# A nanobody at the strand and helix surface of a YD repeat-containing protein

An asparagine on a strand of the target, a YD repeat-containing protein from Chryseobacterium, meets the backbone of the starting nanobody's CDR1. Next to it lie a lysine, a hydrophobic patch and a helix carrying a glutamate.

Target sequence: MNISYYDFQNLTDRQTQYELVLTHGRIISERMVSQSRYVLYEISNFSVELIYDNMHNKIIGMNLFEKHSSYR

Starting nanobody: QVQLQESGGGLVQAGGSLRLSCAASGRTSSIYIMGWFRQAPGKEREFVTAIRLQIDKTNYADSVKGRFTISRDNAKNTAYLQMNSLKPEDTAVYYCAGSRRYSSNVRIGYDYWGQGTQVTVSS

In silico complex, binder last:
């Protein structure tokens, strides 16, 4: 998928953002913090971190990083 | 691994309602999509409905739209199939299924299957 960070950020529908990440993102890393699972995805030339309620496997948050990053 | 257990099947008259449950146990955080399929005698198994758990997005086969509703319990790893306005054509064994992957095609790619529960709709 070829979408810029700014085009992604300007999507007004959060569910559309989630679906793009889930469909096209490549998992870089993941880690548990308390009962939440933080999963870092790479999309094009930027990164998205999805935060899941691990018990119910539901997305409860998202962080954006303009350039590729990792948890380390 | 993941185990799926259906319940709630039975005999109901046409026009009636029935609610099926699918309880998931084991490593349930690995389930991305929960679905319901059905198989009538002498027919191939067919897709009924599914829910993408990450965003609670639902999909329905045309034959059940408006009559069936899939949902899930936020407090348990349980999916439900509410079946209203039942018809004799809905008679089948109903299977709960789970997929380990998020996919745009919810009709295929299921890794976990329940044993099935019989639904019989009499005219």
């Amino acid at each position: 998928m070829n979408i810029s960070y700014y085009d992604f950020q300007n999507l007004t529908d959060r569910q559309t953002q989630y679906e793009l990440v889930l469909t096209h993102g490549r998992i870089i890393s993941e880690r548990m913090v308390s009962q939440s699972r933080y999963v870092l995805y790479e999309i094009s030339n930027f990164s998205v971190e999805l935060i899941y309620d691990n018990m119910h496997n539901k997305i409860i948050g998202m962080n954006l990083f303009e350039k590729h990053s990792s948890y380390r | 691994q993941v185990q799926l257990q259906e319940s709630g099947g039975g005999l109901v008259q046409a026009g009636g309602s029935l609610r099926l449950s699918c309880a998931a146990s084991g490593r349930t955080s690995s389930i991305y999509i929960m679905g319901w399929f059905r198989q009538a005698p002498g027919k191939e198994r067919e897709f009924v409905t599914a829910i993408r758990l990450q965003i609670d997005k639902t999909n329905y086969a045309d034959s059940v739209k408006g009559r069936f509703t899939i949902s899930r319990d936020n407090a348990k790893n349980t999916a439900y199939l509410q079946m209203n306005s039942l018809k004799p054509e809905d008679t089948a064994v109903y299977y709960c299924a789970g997929s380990r992957r998020y996919s745009s095609n919810v009709r295929i790619g299921y890794d976990y299957w329940g044993q099935g529960t019989q639904v019989t709709v009499s005219s």

All structures and binding effects here are computed estimates that await experimental confirmation. Numbering is sequential along each chain and follows no antibody scheme.

In the starting model, the backbones of binder S29 and I31 hydrogen-bond to that asparagine, N57. In CDR2, Q54 rests against target L22, Y52 and I59, while I55 lies along the helix. Binder D56 and K57 form salt bridges with target K58 and E19, respectively. CDR3 reaches target E19 and L22 through Y102, and framework R72 and N74 hydrogen-bond to target H56. Each trial is compared with the current lead, initially this design.

## The CDR2 contact and its flanking loops

Trial 1 makes the CDR2 swap Q54->F, and the predicted grip on the target loosens. The glutamine fits against target L22, Y52 and I59 and pairs its backbone with that of I59, whereas the variant has no reliable pose. Although the patch is hydrophobic, a rigid ring may be too bulky to let the backbones meet.

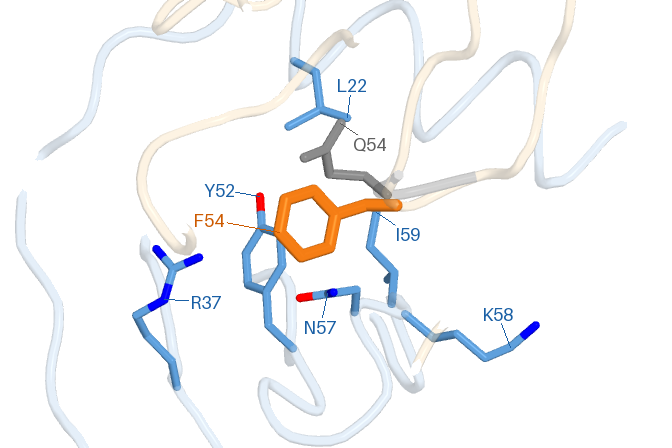
Binder Q54->F, with the old side chain in gray, the new one in orange, and target residues including L22, Y52 and I59 in blue. In every panel, a dashed line is a polar contact in that particular model; the text goes by what most predictions agree on, which may be fewer bonds.

In trial 2, the CDR3 swaps S99->K and S103->R together appear to compromise computed binding. Neither serine has a steady target contact, and the variant cannot be placed with confidence, so the contacts do not explain the loss.

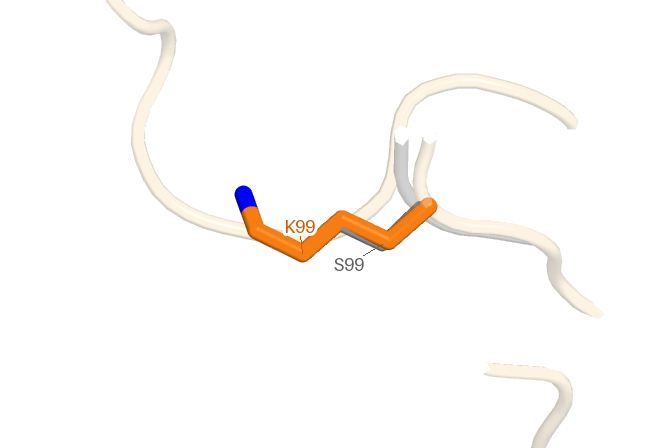
Binder S99->K, laid onto the earlier design's pose, with no target residue close enough to draw.

With T28->I and I31->F in CDR1 and D56->E in CDR2, the trial 3 binder is expected to bind less strongly. In the current lead, T28 grazes target M55, the I31 backbone bonds to target N57, and D56 pairs with target K58. The new pose is uncertain. A bulkier loop or a longer acid could disturb these contacts, but their effects cannot be separated.

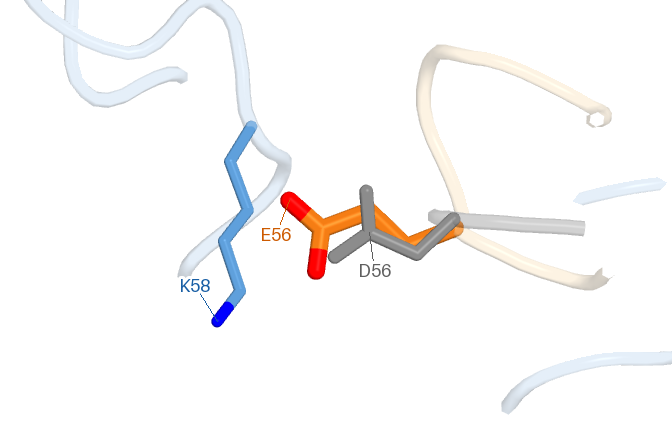
Binder D56->E beside target K58.

Trial 4 introduces L53->K in CDR2, and the modelled grip weakens. The leucine only brushes target H56, N57 and K58, and the lysine variant finds no dependable pose. A positive charge may be unwelcome so near target K58.

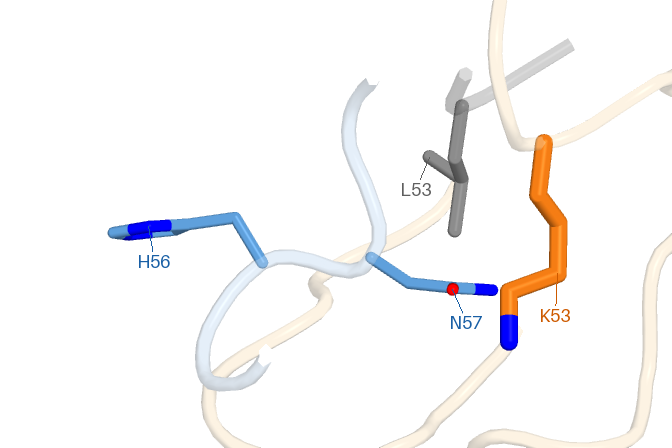
Binder L53->K beside target H56 and N57.

## The target's loop and helix edge

Trial 5 combines T28->L in CDR1, L53->Y in CDR2 and S104->M in CDR3, which appear to boost predicted binding greatly. M104 settles against target T23, where serine had no steady contact. L28 skims target N57 as well as M55, and Y53 keeps the light contacts of the leucine it replaces.

Elsewhere, binder S29 now rests on target N54, binder Y32 rests on target N57, and binder Q54 pairs its backbone with that of N57. Binder Y102 loses its hydrogen bond to target E19. The loops may seat better overall, though no single swap can take the credit. All three carry forward into the current lead.

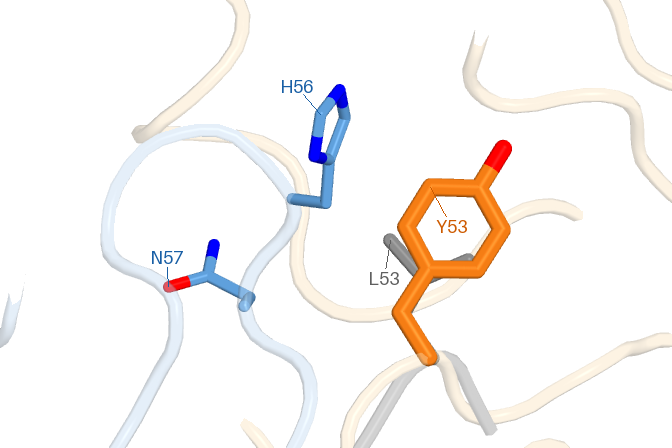
Binder L53->Y beside target H56 and N57.

Given R101->N in CDR3, the trial 6 binder is predicted to bind far less strongly. The arginine has no steady contact with the target and the variant's placement is unresolved, so direct contacts offer no explanation.

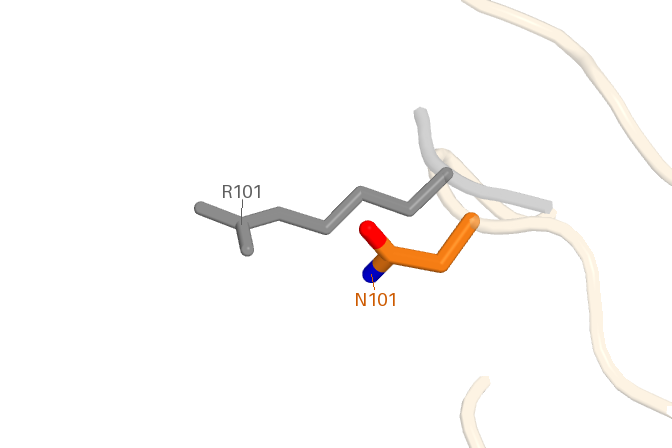
Binder R101->N, with no target residue near enough to show.

Trial 7 pairs L28->D with S29->L in CDR1, and the computed grip loosens sharply. L28 lies lightly against target M55 and N57, while S29 fits against target N54 and bonds to N57 through its backbone. No trustworthy pose emerges for the variant. Either a charge beside the methionine or crowding at the serine's position could be responsible.

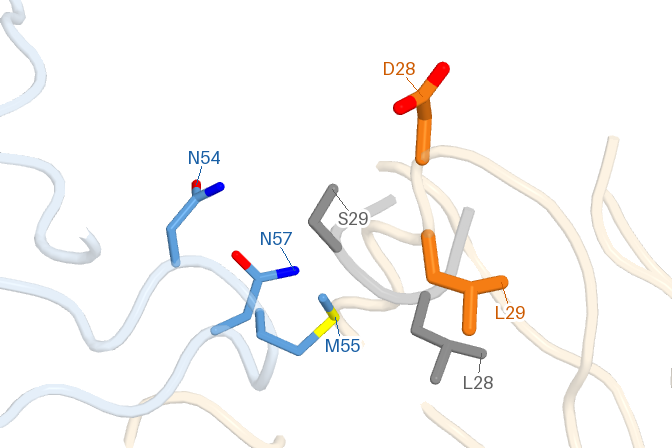
Binder S29->L and L28->D, laid onto the earlier design's pose, with target N54, M55 and N57.

## The hydrophobic patch and adjoining strand

In trial 8, the CDR2 swap Q54->Y appears to compromise modelled binding severely. In the current lead, Q54 covers target L22, Y52 and I59, pairs its backbone with target N57 and I59, and bonds through its side chain to the N57 backbone. The tyrosine variant cannot be positioned reliably. As with phenylalanine, the likely inference is that an aromatic ring cannot replace a slender, flexible amide here.

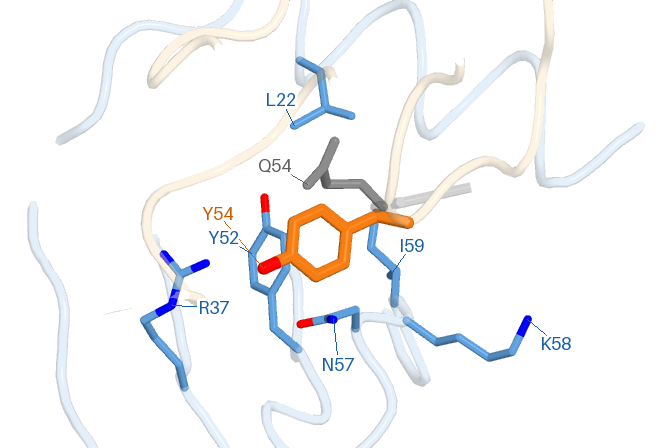
Binder Q54->Y among target residues including L22, Y52, N57 and I59.

With L28->N and Y32->A in CDR1 and Y102->R in CDR3, the trial 9 binder is expected to bind much less strongly. The swaps remove the rings that lie on target N57 (from Y32) and L22 (from Y102), along with the leucine near target M55. Lost packing is a plausible cause, but the new contacts are uncertain and no swap is isolated.

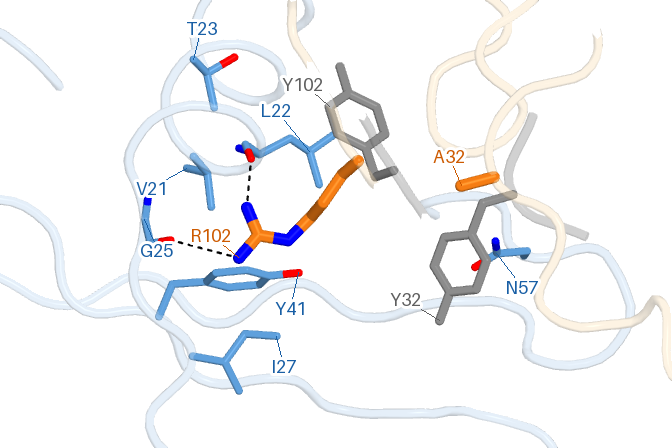
Binder Y102->R and Y32->A, with target residues including L22, T23 and N57.

Trial 10 makes L28->F in CDR1 and Y53->F in CDR2, and the predicted grip slackens. F28 only grazes target M55, while F53 sits more fully on target N57 than the tyrosine does. Binder D56 and R72 gain packing on target K58 and H56, respectively, and binder Y102 regains its bond to target E19.

However, target N57 loses its packing with binder Y32 and its bond from the binder Q54 side chain, and the salt bridge from binder K57 to target E19 breaks. These losses may outweigh the gains.

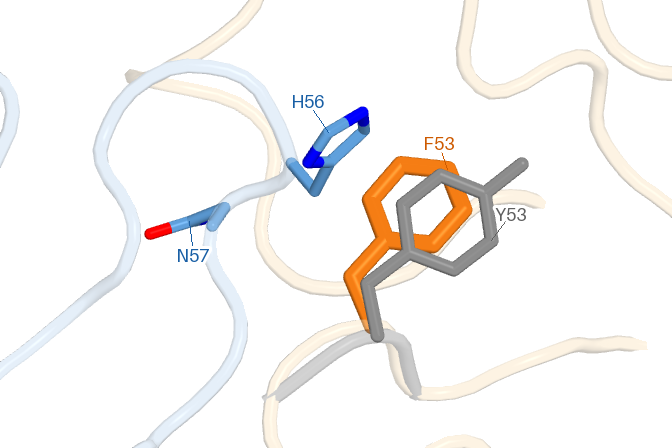
Binder Y53->F beside target H56 and N57.

In trial 11, S29->Y in CDR1 with Q54->Y and K57->T in CDR2 appears to weaken computed binding greatly. Large rings replace the serine against target N54 and the glutamine on the hydrophobic patch, and threonine cannot keep the salt bridge to target E19. The pose is unresolved. Q54->Y is damaging alone and may be enough to account for the result.

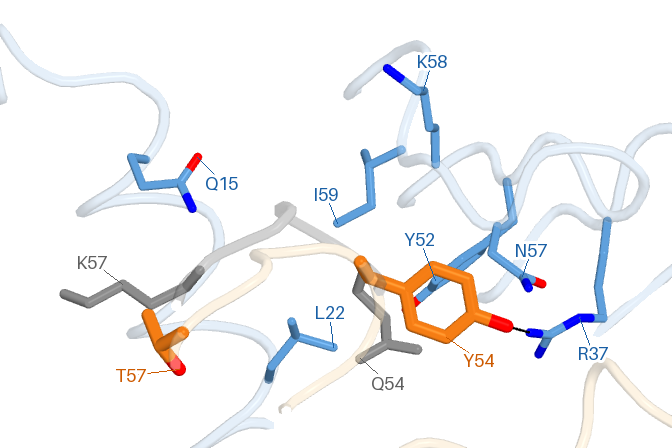
Binder Q54->Y and K57->T, with target residues including Q15, L22, Y52 and I59.

Carrying L28->Y in CDR1 and Y53->V in CDR2, the trial 12 binder is predicted to bind far more weakly. Both original residues make only glancing contacts along the target stretch from M55 to K58, and the variant has no convincing pose. Such light contacts do little to explain so large a loss.

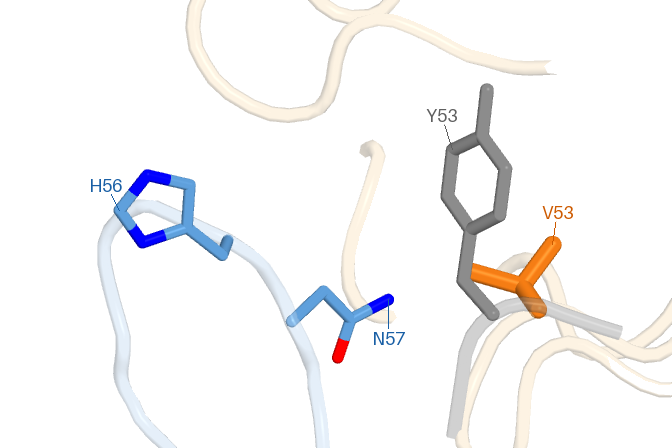
Binder Y53->V beside target H56 and N57.

Trial 13 makes the CDR2 swap Y53->Q alone, and the modelled grip loosens markedly. The tyrosine merely brushes target H56, N57 and K58, yet with glutamine the complex cannot be modelled confidently. The ring may help shape the binder's loops, a role that its target contacts would not reveal.

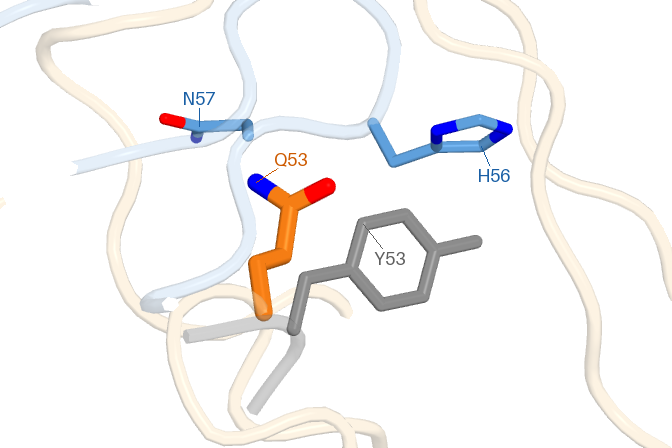
Binder Y53->Q beside target H56 and N57.

In trial 14, S30->Q in CDR1 appears to be neutral for predicted binding. Serine and glutamine both just reach target N57, which suggests room for a longer side chain but little to gain from it. The current lead keeps S30.

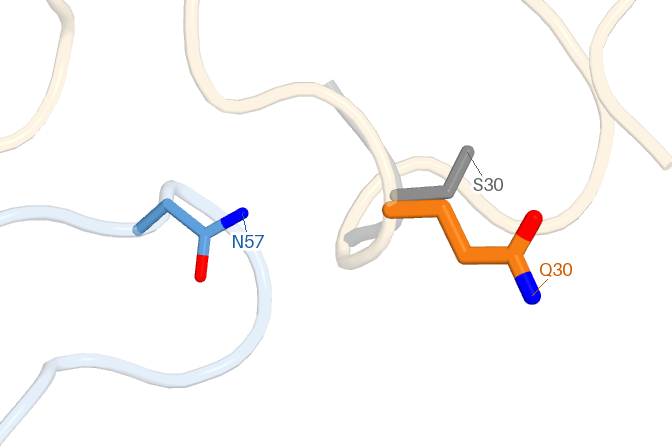
Binder S30->Q beside target N57.

With D56->N in CDR2, the trial 15 binder is expected to bind far less strongly. Aspartate forms a salt bridge with target K58, whereas asparagine holds no steady contact. Binder Y32 also slips off target N57, and binder Q54 loses its packing on target Y52 and its side-chain bond to N57, although binder Y102 recovers its bond to target E19. Because the swap removes charge while nearly preserving shape, the salt bridge probably helps seat the neighboring residues.

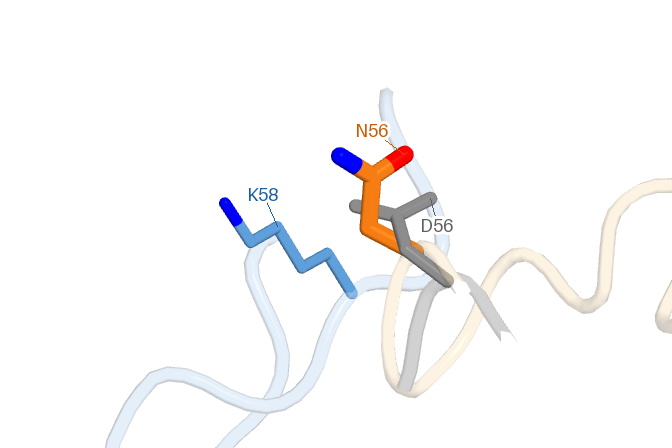
Binder D56->N beside target K58.

## The CDR3 side of the interface

Trial 16 makes S99->K in CDR3, and the computed grip tightens. Neither serine nor lysine contacts the target steadily, so the gain has no direct explanation at the interface. Unlike in trial 2, the swap comes alone and on top of the trial 5 swaps. K99 joins the current lead.

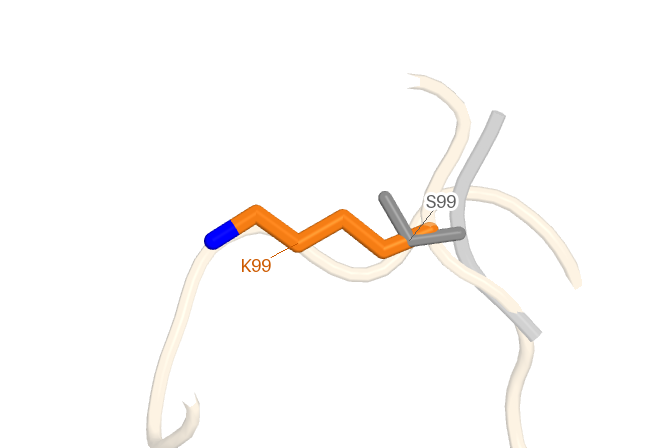
Binder S99->K, with no target residue close enough to draw.

In trial 17, the CDR3 swaps R101->N and S103->R appear to boost predicted binding. N101, like the arginine it replaces, has no steady target contact. R103 hydrogen-bonds to the backbone of target L22 and G25, where serine had no lasting partner. Arginine's length and hydrogen-bond donors suit the carbonyls commonly exposed at a helix end. Binder Q54 trades its side-chain bond to target N57 for one to target Y52, and binder D56 adds packing on target K58.

Both swaps are kept. The R103 bonds are a plausible source of the gain, but each swap also occurs in an earlier losing variant, so their value seems to depend on the surrounding sequence.

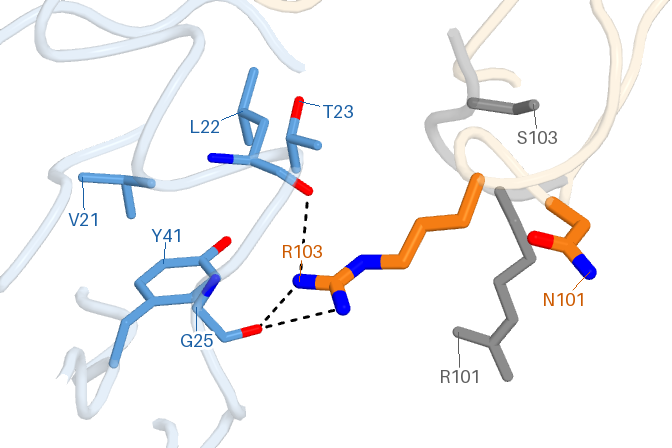
Binder S103->R and R101->N, with target V21, L22, T23, G25 and Y41.

## The whole interface

The trial 17 design is the best overall and is predicted to bind far more strongly than the start, with a confidently modelled interface. It carries T28->L, L53->Y, S99->K, R101->N, S103->R and S104->M.

Final nanobody: QVQLQESGGGLVQAGGSLRLSCAASGRLSSIYIMGWFRQAPGKEREFVTAIRYQIDKTNYADSVKGRFTISRDNAKNTAYLQMNSLKPEDTAVYYCAGKRNYRMNVRIGYDYWGQGTQVTVSS

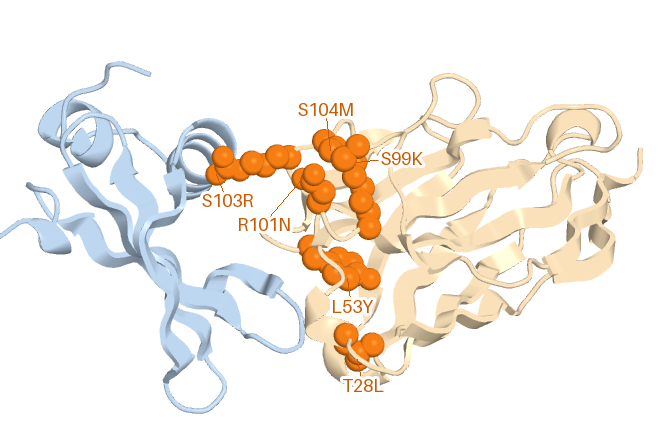
The final complex, with the target in pale blue, the binder in pale orange and side chains that differ from the start as orange spheres.

The predictions favor a binder built around CDR2. It has glutamine at 54 to lie on the hydrophobic patch and pair with the strand, aspartate at 56 for target K58, and tyrosine at 53, despite that ring's light contact. Binder I55 and K57 meet the helix, though neither is varied alone.

In CDR1, the favored arrangement sets leucine at 28 against target M55, a small serine at 29 against target N54, and tyrosine at 32 against target R37 and N57, with the loop's backbone bonded to N57. Framework R72, N74 and N77 supply polar partners for target H56. In CDR3, Y102 covers target L22 and R103 reaches the backbone at the helix end, in the company of K99, N101 and M104.

The predictions disfavor aromatic rings at binder position 54, loss of the charge at 56, and lysine or glutamine at 53. They also argue against moving a CDR3 swap into another sequence without reassessing it there.